Scientist: The target is a DUF3108 domain-containing protein from Bacteria candidate phyla.

Target sequence: MRRARSCRWWFSVLAAALSLTWISPLDALLLTLTPRDRDEAMRAGRRSVFDESWGGEWRVDAGAGQAVTVMTPFHRLALAARNSAFQDRELKPRDVEALLKEQTGRLVFWATLRGRRVDFARYYVPALVAGREEIKASFSQNERTALRDEGGQYTARCQYVFPMESLDPRATVTLLVRDAEEQVVAKFTVDLSAMR

Starting nanobody, numbered sequentially along the chain: QVQLQESGGGLVQAGGSLRLSCAASGRHAIINEAGWFRQAPGKEREFVAAIDESPGTTNYADSVKGRFTISRDNAKNTVYLQMNSLKPEDTAVYYCAAKIKENKGIIDVYWGQGTQVTVSS

Folding the sequences together gives this model.
């Protein structure tokens, strides 16, 4: 955790890359990636490989150690490119096509949830609120046996998938998670206009 | 939160050997691919060695081929770098990096804080 001896030169380079806030105000959810969008995602991913803090564009924190990472087509491709750059490898066009075919039409939420029991998330049910509509997940998978963390609570990773074709790419949506008694146990406010 | 912790660095004479270790801590996470990078003073971070998830395909920078060996112990969720025939030009901070998949979820790249290796002539 001690990166206090930051070299001025290296931080200047990283700071310059991180200080380009133009991406945030102009970003919005891309339902379909044009060839230019694909090139941009791959370039963003490759440039990010040494950036430990990369990915904040798609992260929504709800406090108390709970968060969700939103997987969009752009994020999925950028992450794949970042992972390939790890060994200086290029994504093949075939792999890009397969990845996007798998992701098309889907908005994926990876939730990190916390609770007091090892099986706390087992029966959780997500919903996505868009305007006045409540959308059911097309796929839901809760970690059945949560991991005990340092504070004596439990952490579970859950995957929730929703259809995305009808979503307004500049809207704010709410991911709700309910328990078996239909009580809301987690709530994430997701600004689609702040992420690609 | 997933963290990587390097150990095994230190001061060694030229021609000597060191073994670096990199262990994942925090949440249980499956190391997919892992690698070692190094950064000498005034230079950019450079690739040293990498190992794939399985069957253990390895890749090395030309400057270390034949001298360094990367390996992994999946039971301990740990990656190793055996450094033999060390030279003064191997002096650097060595960083572990790993592609880590949590459950069936996202694979991302994580970095350790680094460990100093100093090779005296």
């Amino acid at each position: 955790m001690r990166r206090a001896r930051s070299c001025r030169w290296w931080f200047s380079v990283l700071a310059a890359a991180l200080s380009l806030t133009w991406i945030s105000p102009l970003d919005a959810l891309l339902l379909t990636l044009t060839p230019r969008d694909r090139d941009e995602a791959m370039r963003a991913g490759r440039r990010s490989v040494f950036d430990e803090s990369w990915g904040g564009e798609w992260r929504v924190d709800a406090g108390a150690g709970q968060a969700v990472t939103v997987m969009t087509p752009f994020h999925r491709l950028a992450l794949a490119a970042r992972n390939s750059a790890f060994q200086d490898r290029e994504l093949k066009p075939r792999d890009v096509e397969a990845l996007l075919k798998e992701q098309t039409g889907r908005l994926v939420f990876w939730a990190t949830l916390r609770g007091r029991r090892v099986d706390f998330a087992r029966y959780y049910v997500p919903a996505l609120v868009a305007g006045r509509e409540e959308i059911k997940a097309s796929f839901s998978q809760n970690e059945r046996t949560a991991l005990r963390d340092e504070g004596g609570q439990y952490t579970a990773r859950c995957q929730y998938v929703f259809p995305m074709e009808s979503l307004d790419p500049r809207a704010t949506v709410t991911l709700l998670v309910r328990d078996a008694e239909e009580q809301v146990v987690a709530k994430f406010t997701v600004d689609l206009s702040a992420m690609r | 939160q997933v963290q990587l912790q390097e150990s095994g660095g230190g001061l060694v004479q030229a021609g000597g050997s060191l073994r670096l270790s990199c262990a994942a801590s925090g949440r249980h996470a499956i190391i997919n691919e892992a690698g070692w990078f190094r950064q000498a003073p005034g230079k950019e971070r450079e690739f040293v060695a990498a190992i794939d998830e399985s069957p253990g395909t390895t890749n090395y920078a030309d400057s270390v081929k034949g001298r360094f060996t990367i390996s992994r112990d999946n039971a301990k969720n740990t990656v190793y770098l055996q450094m033999n025939s060390l030279k003064p030009e191997d002096t650097a901070v060595y960083y572990c990096a790993a592609k880590i998949k949590e459950n069936k979820g996202i694979i991302d790249v994580y970095w350790g804080q680094g460990t100093q290796v100093t090779v005296s002539s």

Colleague: Every structure here, and every gain, loss or lack of change, is computed rather than measured.

Scientist: The first variant changes the nanobody's Glu33 to Asp and Asn103 to Gly. Glu33, in CDR1, hydrogen-bonds to target Gln87 and forms a salt bridge with Arg89. Asn103, in CDR3, hydrogen-bonds to target Glu143. What happens?

Colleague: Predicted binding is about the same, so the starting design remains the reference. The shorter Asp keeps Gln87 but loses Arg89, and Gly hardly reaches Glu143. Those two lost bonds seem dispensable here.

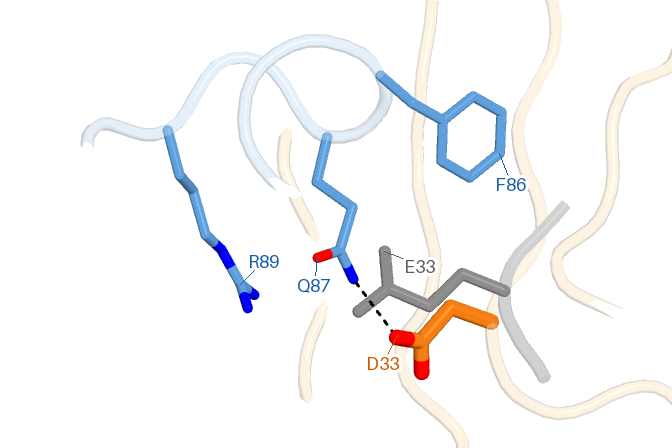
Glu33 to Asp near Phe86, Gln87 and Arg89, with the old side chain gray, the new one orange and target residues blue. Only one of the repeated predictions is pictured each time, with dashes for its possible hydrogen bonds; only those that persist from model to model count as bonds in the text.

Scientist: What about Ala34 to Ile? This CDR1 alanine only grazes target Phe86.

Colleague: That is expected to hurt. No reliable binding pose emerges, perhaps because a larger, branched side chain does not fit there.

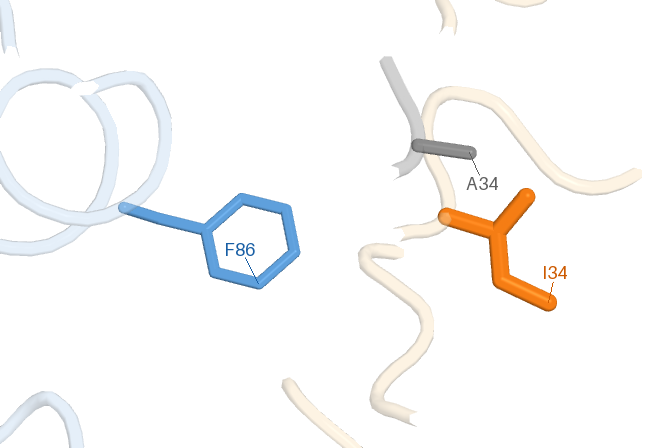
Ala34 to Ile beside target Phe86.

Scientist: And Ile107 to Phe, in CDR3, where the backbone hydrogen-bonds to target Asn83?

Colleague: The modelled interface deteriorates, and the nanobody's placement becomes uncertain. An aromatic ring may be too bulky so near Asn83.

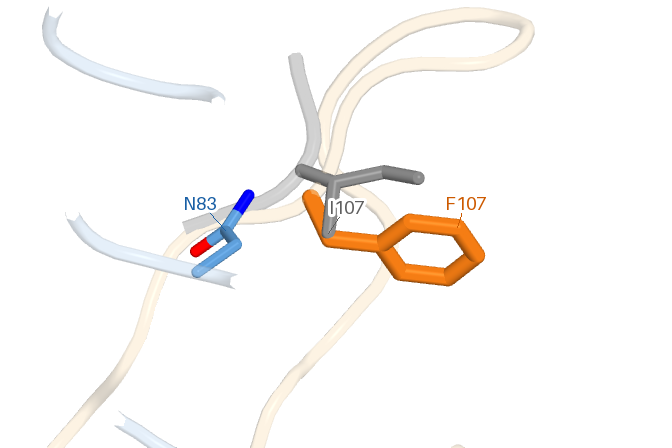
Ile107 to Phe beside target Asn83.

Scientist: Suppose Glu33 to Asp comes with Glu102 to Leu. Glu33 contacts target Gln87 and Arg89, while Glu102, in CDR3, forms a salt bridge with target Arg157.

Colleague: This variant is predicted to bind more weakly and has no dependable pose. Asp33 is tolerated in the first variant, so suspicion falls on Leu102, which cannot pair with arginine, though that edit is not isolated.

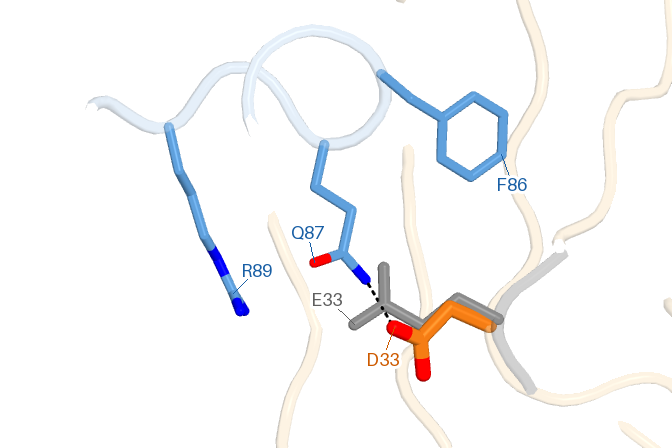
Glu33 to Asp near target Phe86, Gln87 and Arg89.

Scientist: Then Glu102 to Asp alone, keeping the charge that faces target Arg157?

Colleague: It is expected to hurt too, with no trustworthy pose. Asp is one carbon shorter, so reach may matter as well as charge in this reference.

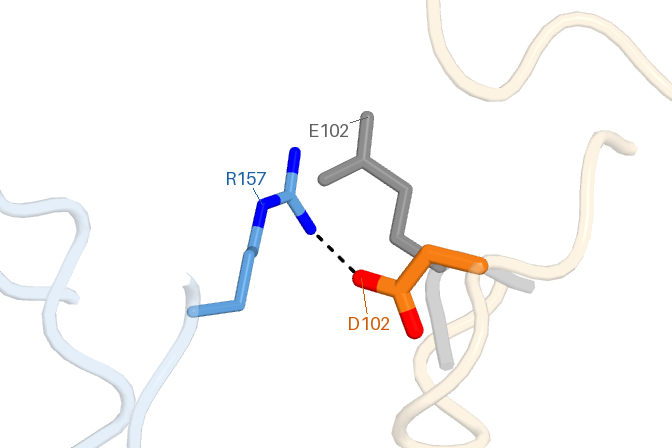
Glu102 to Asp beside target Arg157.

Scientist: Asp108 in CDR3 rests against target Leu79 and forms a salt bridge with Arg82. How does Asp108 to Pro fare?

Colleague: Weaker binding is predicted, without a settled pose. Proline removes the charge and constrains the backbone, and either could disturb the loop.

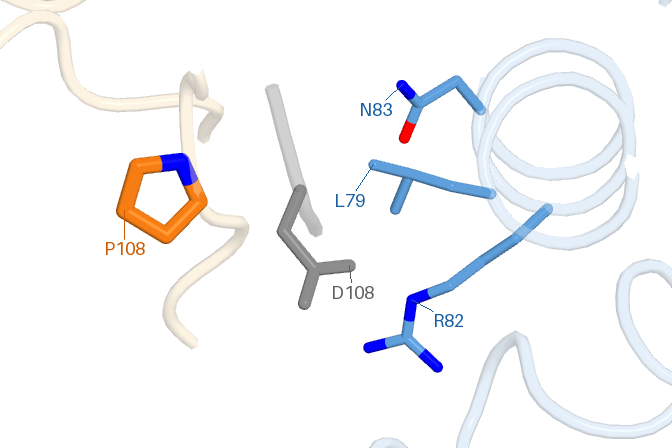
Asp108 to Pro near target Leu79, Arg82 and Asn83.

Scientist: Take Ile51 to Leu and Asp52 to Lys in CDR2, plus Glu102 to Leu. Ile51 brushes target Gln87, Asp52 has no consistent contact, and Glu102 pairs with target Arg157.

Colleague: The modelled interface deteriorates, and no convincing placement is found. Losing Glu102 could contribute, as could a positive lysine near target Arg89, but the edits cannot be separated.

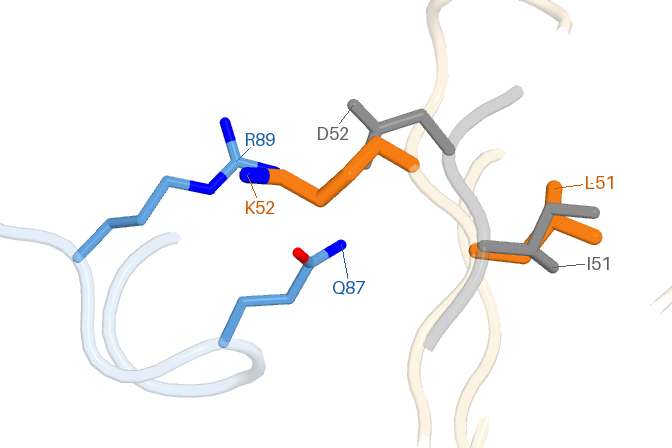
Asp52 to Lys and Ile51 to Leu near target Gln87 and Arg89, with the variant laid onto the earlier pose.

Scientist: Within CDR3, what about Gly105 to Asp, Ile106 to Leu and Val109 to Ile? Gly105 skims target Trp110, Ile106 lies against target Thr69, Met71 and Trp110, and Val109 against target Phe86.

Colleague: This variant is predicted to bind more tightly and becomes the reference. The pose shifts: Asp105 meets Trp110, Leu106 only grazes target Leu79, and Ile109 covers target Val49, Arg82 and Phe86. The nanobody's Asn59 gains hydrogen bonds to the target backbone at Gln87 and Asp88, and its Arg27 to the backbone at Arg148. These gains apparently outweigh losing the Glu102 and Asp108 salt bridges, but no single edit can take the credit.

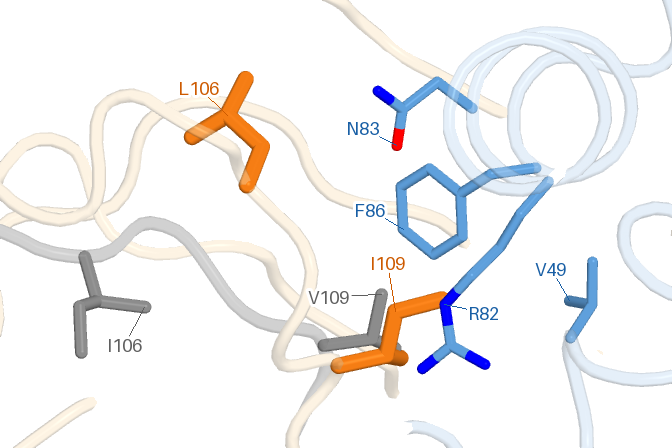
Ile106 to Leu and Val109 to Ile near target Val49, Arg82, Asn83 and Phe86, with the old binder laid onto the new pose.

Scientist: Staying in CDR3, how about Lys99 to Leu with Lys104 to Ser? Lys99 hydrogen-bonds to target Asn83 and leans on Phe86, while Lys104 has no lasting contact.

Colleague: The modelled interface improves, and both edits carry forward. Leu99 keeps the Phe86 contact, Ser104 brushes target Trp110, and the nanobody's Asn103 now lies against that tryptophan. Leucine may suit the aromatic ring better, or shedding positive charge may suit this arginine-rich surface.

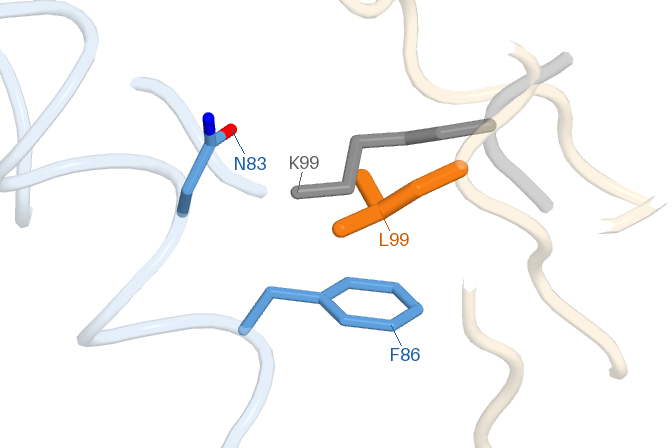
Lys99 to Leu near target Asn83 and Phe86.

Scientist: With Asn103 now against target Trp110, what does Asn103 to Gly do alone?

Colleague: Tighter binding is predicted, making this the reference. Gly barely reaches Trp110, so the contacts do not explain the gain; it may let the loop turn more easily. The same edit brings no gain alongside Asp33 in the starting design, so context seems to matter.

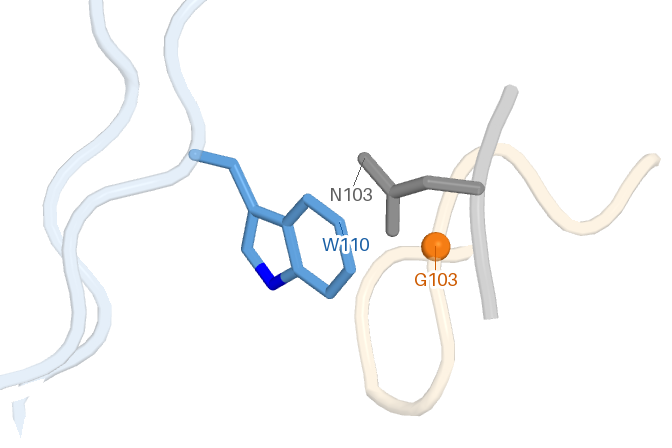
Asn103 to Gly beside target Trp110.

Scientist: And Ile107 to Thr? In this reference the isoleucine only grazes target Leu79 and Arg82.

Colleague: The modelled interface improves greatly, and Thr107 joins the reference. It nestles against target Asn83 and hydrogen-bonds to it. Elsewhere, the nanobody's Glu33 settles against target Phe86 and Gln87, and its Ile51 backbone bonds to Gln87, though Ile109 leaves target Val49. A small polar side chain probably suits Asn83 better than a larger hydrophobic one.

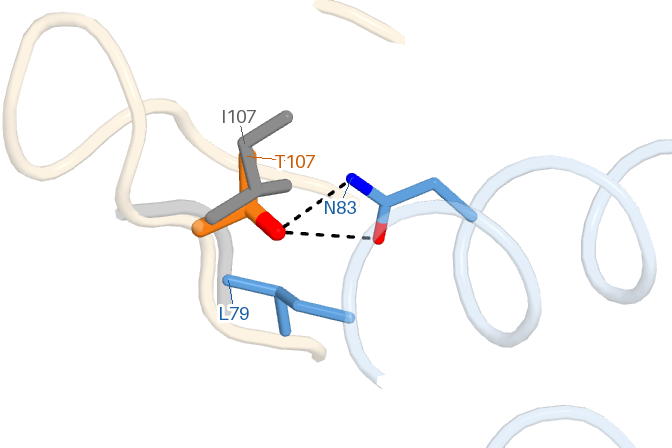
Ile107 to Thr near target Leu79 and Asn83.

Scientist: What of Thr57 to Ser in CDR2, where the threonine just brushes target Arg89?

Colleague: Predicted binding hardly changes, so Thr57 stays. Serine gains a hydrogen bond to Arg89, but such a bond may be worth little if water competes for it.

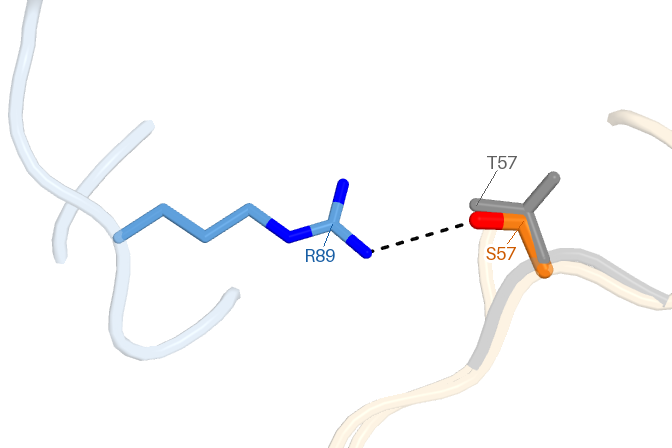
Thr57 to Ser beside target Arg89.

Scientist: Consider Arg27 to Trp and Gly35 to Met in CDR1, with Ala98 to Val in CDR3. Arg27 lightly touches target Arg148 and Asp149, and the other two skim target Phe86.

Colleague: The variant is predicted to bind much more weakly. Trp27 lies against target Thr112, Thr155 and Arg157, Met35 presses on Phe86, and Val98 still only skims it. The pose shifts, and the nanobody's Glu33 and Phe47 lose their packing against target Gln87. The combined bulk may push the nanobody out of its better fit.

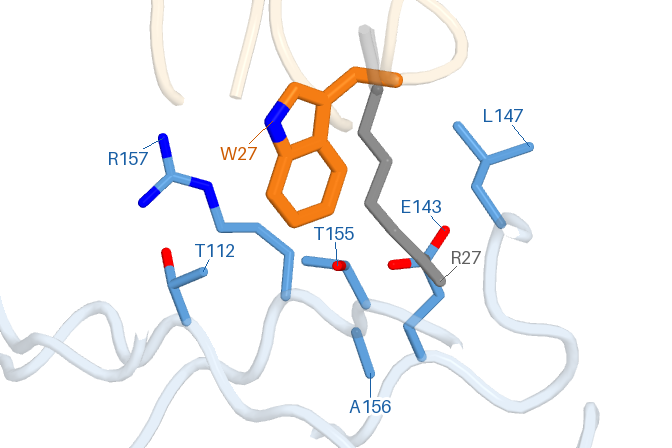
Arg27 to Trp near target Thr112, Leu147, Thr155 and Arg157, with the old binder laid onto the new pose.

Scientist: How about Asp52 to Phe, Asn59 to Thr and Leu106 to Gly? Asp52 grazes target Gln87 and Arg89, Asn59 bonds to the target backbone at Gln87 and Asp88, and Leu106 now rests on target Thr69, Met71 and Trp110.

Colleague: Together they are expected to hurt badly. Phe52 barely reaches Gln87, Thr59 and Gly106 hold no stable contact, and the pose moves. Losing both the backbone bonds and a hydrophobic anchor is the likely cause, though each edit's share is unknown.

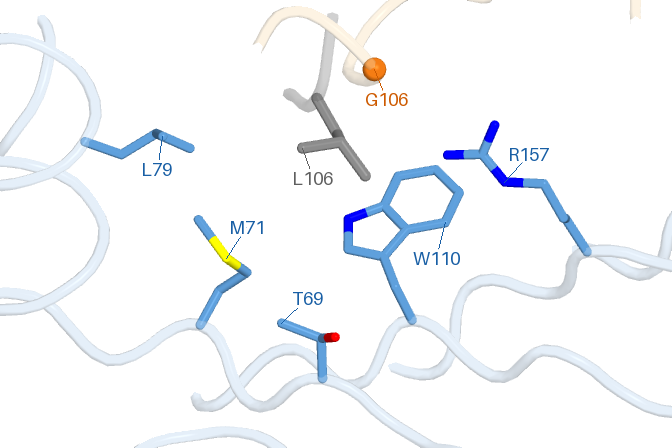
Leu106 to Gly near target Thr69, Met71 and Trp110.

Scientist: And Leu99 to Ile with Thr107 to Met? Leu99 sits against target Asn83 and Phe86, and Thr107 hydrogen-bonds to Asn83.

Colleague: The modelled interface deteriorates sharply. Ile99 keeps both contacts, but Met107 loses Asn83 and only brushes target Leu79. The missing hydroxyl is a plausible cause, although two edits are involved.

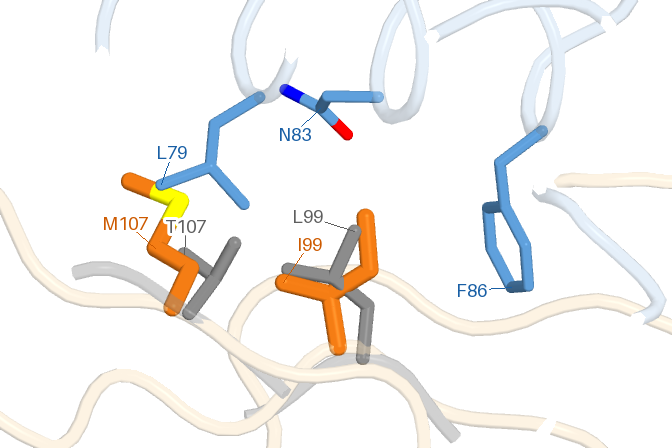
Leu99 to Ile and Thr107 to Met near target Leu79, Asn83 and Phe86.

Scientist: What does Leu99 to Ile do by itself, at that spot against target Asn83 and Phe86?

Colleague: Predicted binding is essentially unchanged, and Leu99 stays. Isoleucine touches the same two residues, with some contacts traded elsewhere. Either side chain seems to serve, which points to Met107 as the main source of the previous loss.

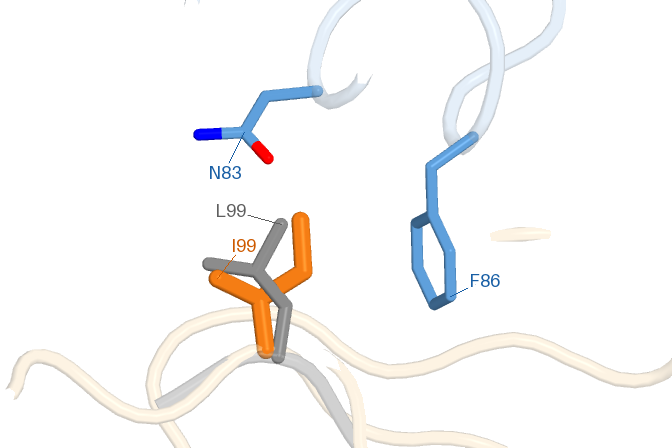
Leu99 to Ile near target Asn83 and Phe86.

Scientist: Ala50 in CDR2 lies against target Gln87. What about Ala50 to Ser?

Colleague: It is expected neither to help nor to hurt, so the reference stands. Serine only grazes target Phe86 and Gln87, and the nanobody's Ile51 loses its backbone bond to Gln87. The added hydroxyl seems to find no useful partner.

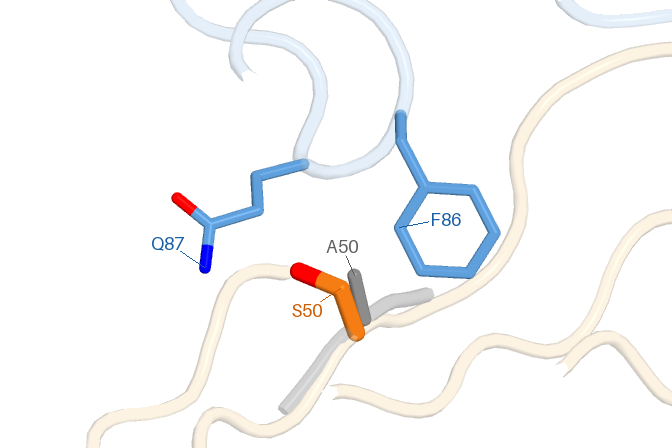
Ala50 to Ser near target Phe86 and Gln87.

Scientist: And Arg27 to Tyr, where the arginine lightly touches target Arg148 and Asp149?

Colleague: The modelled interface is about as good as before, and Arg27 stays. Tyrosine rests on target Leu147, so an aromatic ring fits here, but that contact apparently adds little.

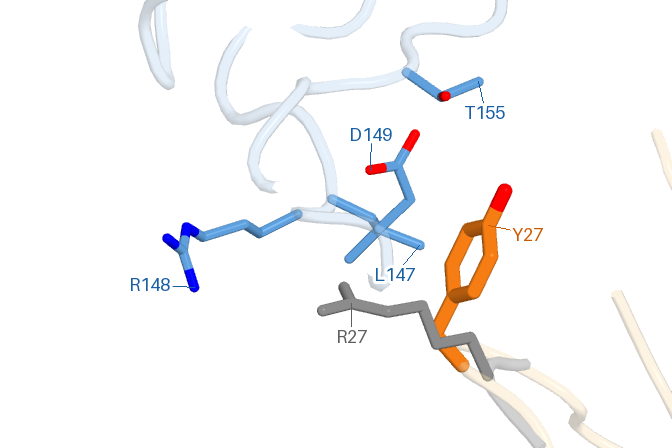
Arg27 to Tyr near target Leu147, Arg148, Asp149 and Thr155.

Scientist: Which design is best overall?

Colleague: The reference that gains Thr107. It carries Lys99 to Leu, Asn103 to Gly, Lys104 to Ser, Gly105 to Asp, Ile106 to Leu, Ile107 to Thr and Val109 to Ile, all in CDR3. It is predicted to bind much more tightly than the starting design, with a confidently modelled interface.

Its sequence: QVQLQESGGGLVQAGGSLRLSCAASGRHAIINEAGWFRQAPGKEREFVAAIDESPGTTNYADSVKGRFTISRDNAKNTVYLQMNSLKPEDTAVYYCAALIKEGSDLTDIYWGQGTQVTVSS

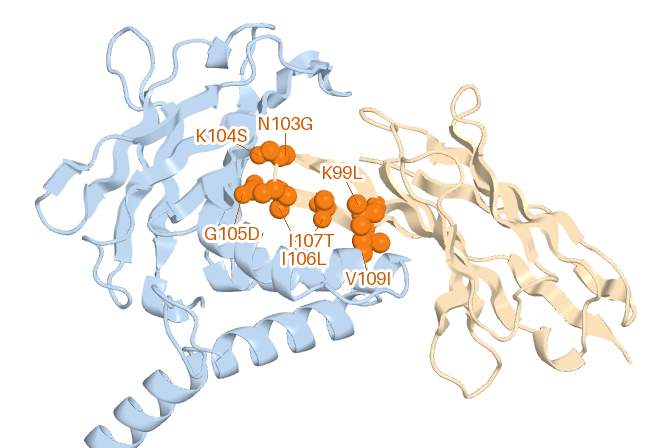
The final complex, with the target pale blue, the binder pale orange and side chains that differ from the start as orange spheres.

Scientist: So what does this target want from a binder?

Colleague: The predictions favor hydrophobic cover for target Phe86 and Phe50. The nanobody's Phe37, Ala97, Ile109 and Leu or Ile at 99 surround Phe86, while its framework Phe37, Arg45 and Trp111 meet Phe50. A second patch, target Thr69, Met71 and Trp110, takes the nanobody's Leu106, with Asp105 hydrogen-bonding to Trp110 and glycine favored at 103.

The clearest polar preference is the nanobody's small Thr107 against target Asn83. Its Glu33 and Asn59 hydrogen-bond around target Gln87 and Asp88, and its Glu102 pairs with target Arg157 again in the final model.

The predictions disfavor Phe or Met at nanobody position 107, Ile at 34, Pro at 108 and a shortened acid at 102. They also argue against adding bulk at 27, 35 and 98 together, or giving up Asn59 and Leu106 together. Extra contacts from positions 27 and 57 bring no predicted gain on their own.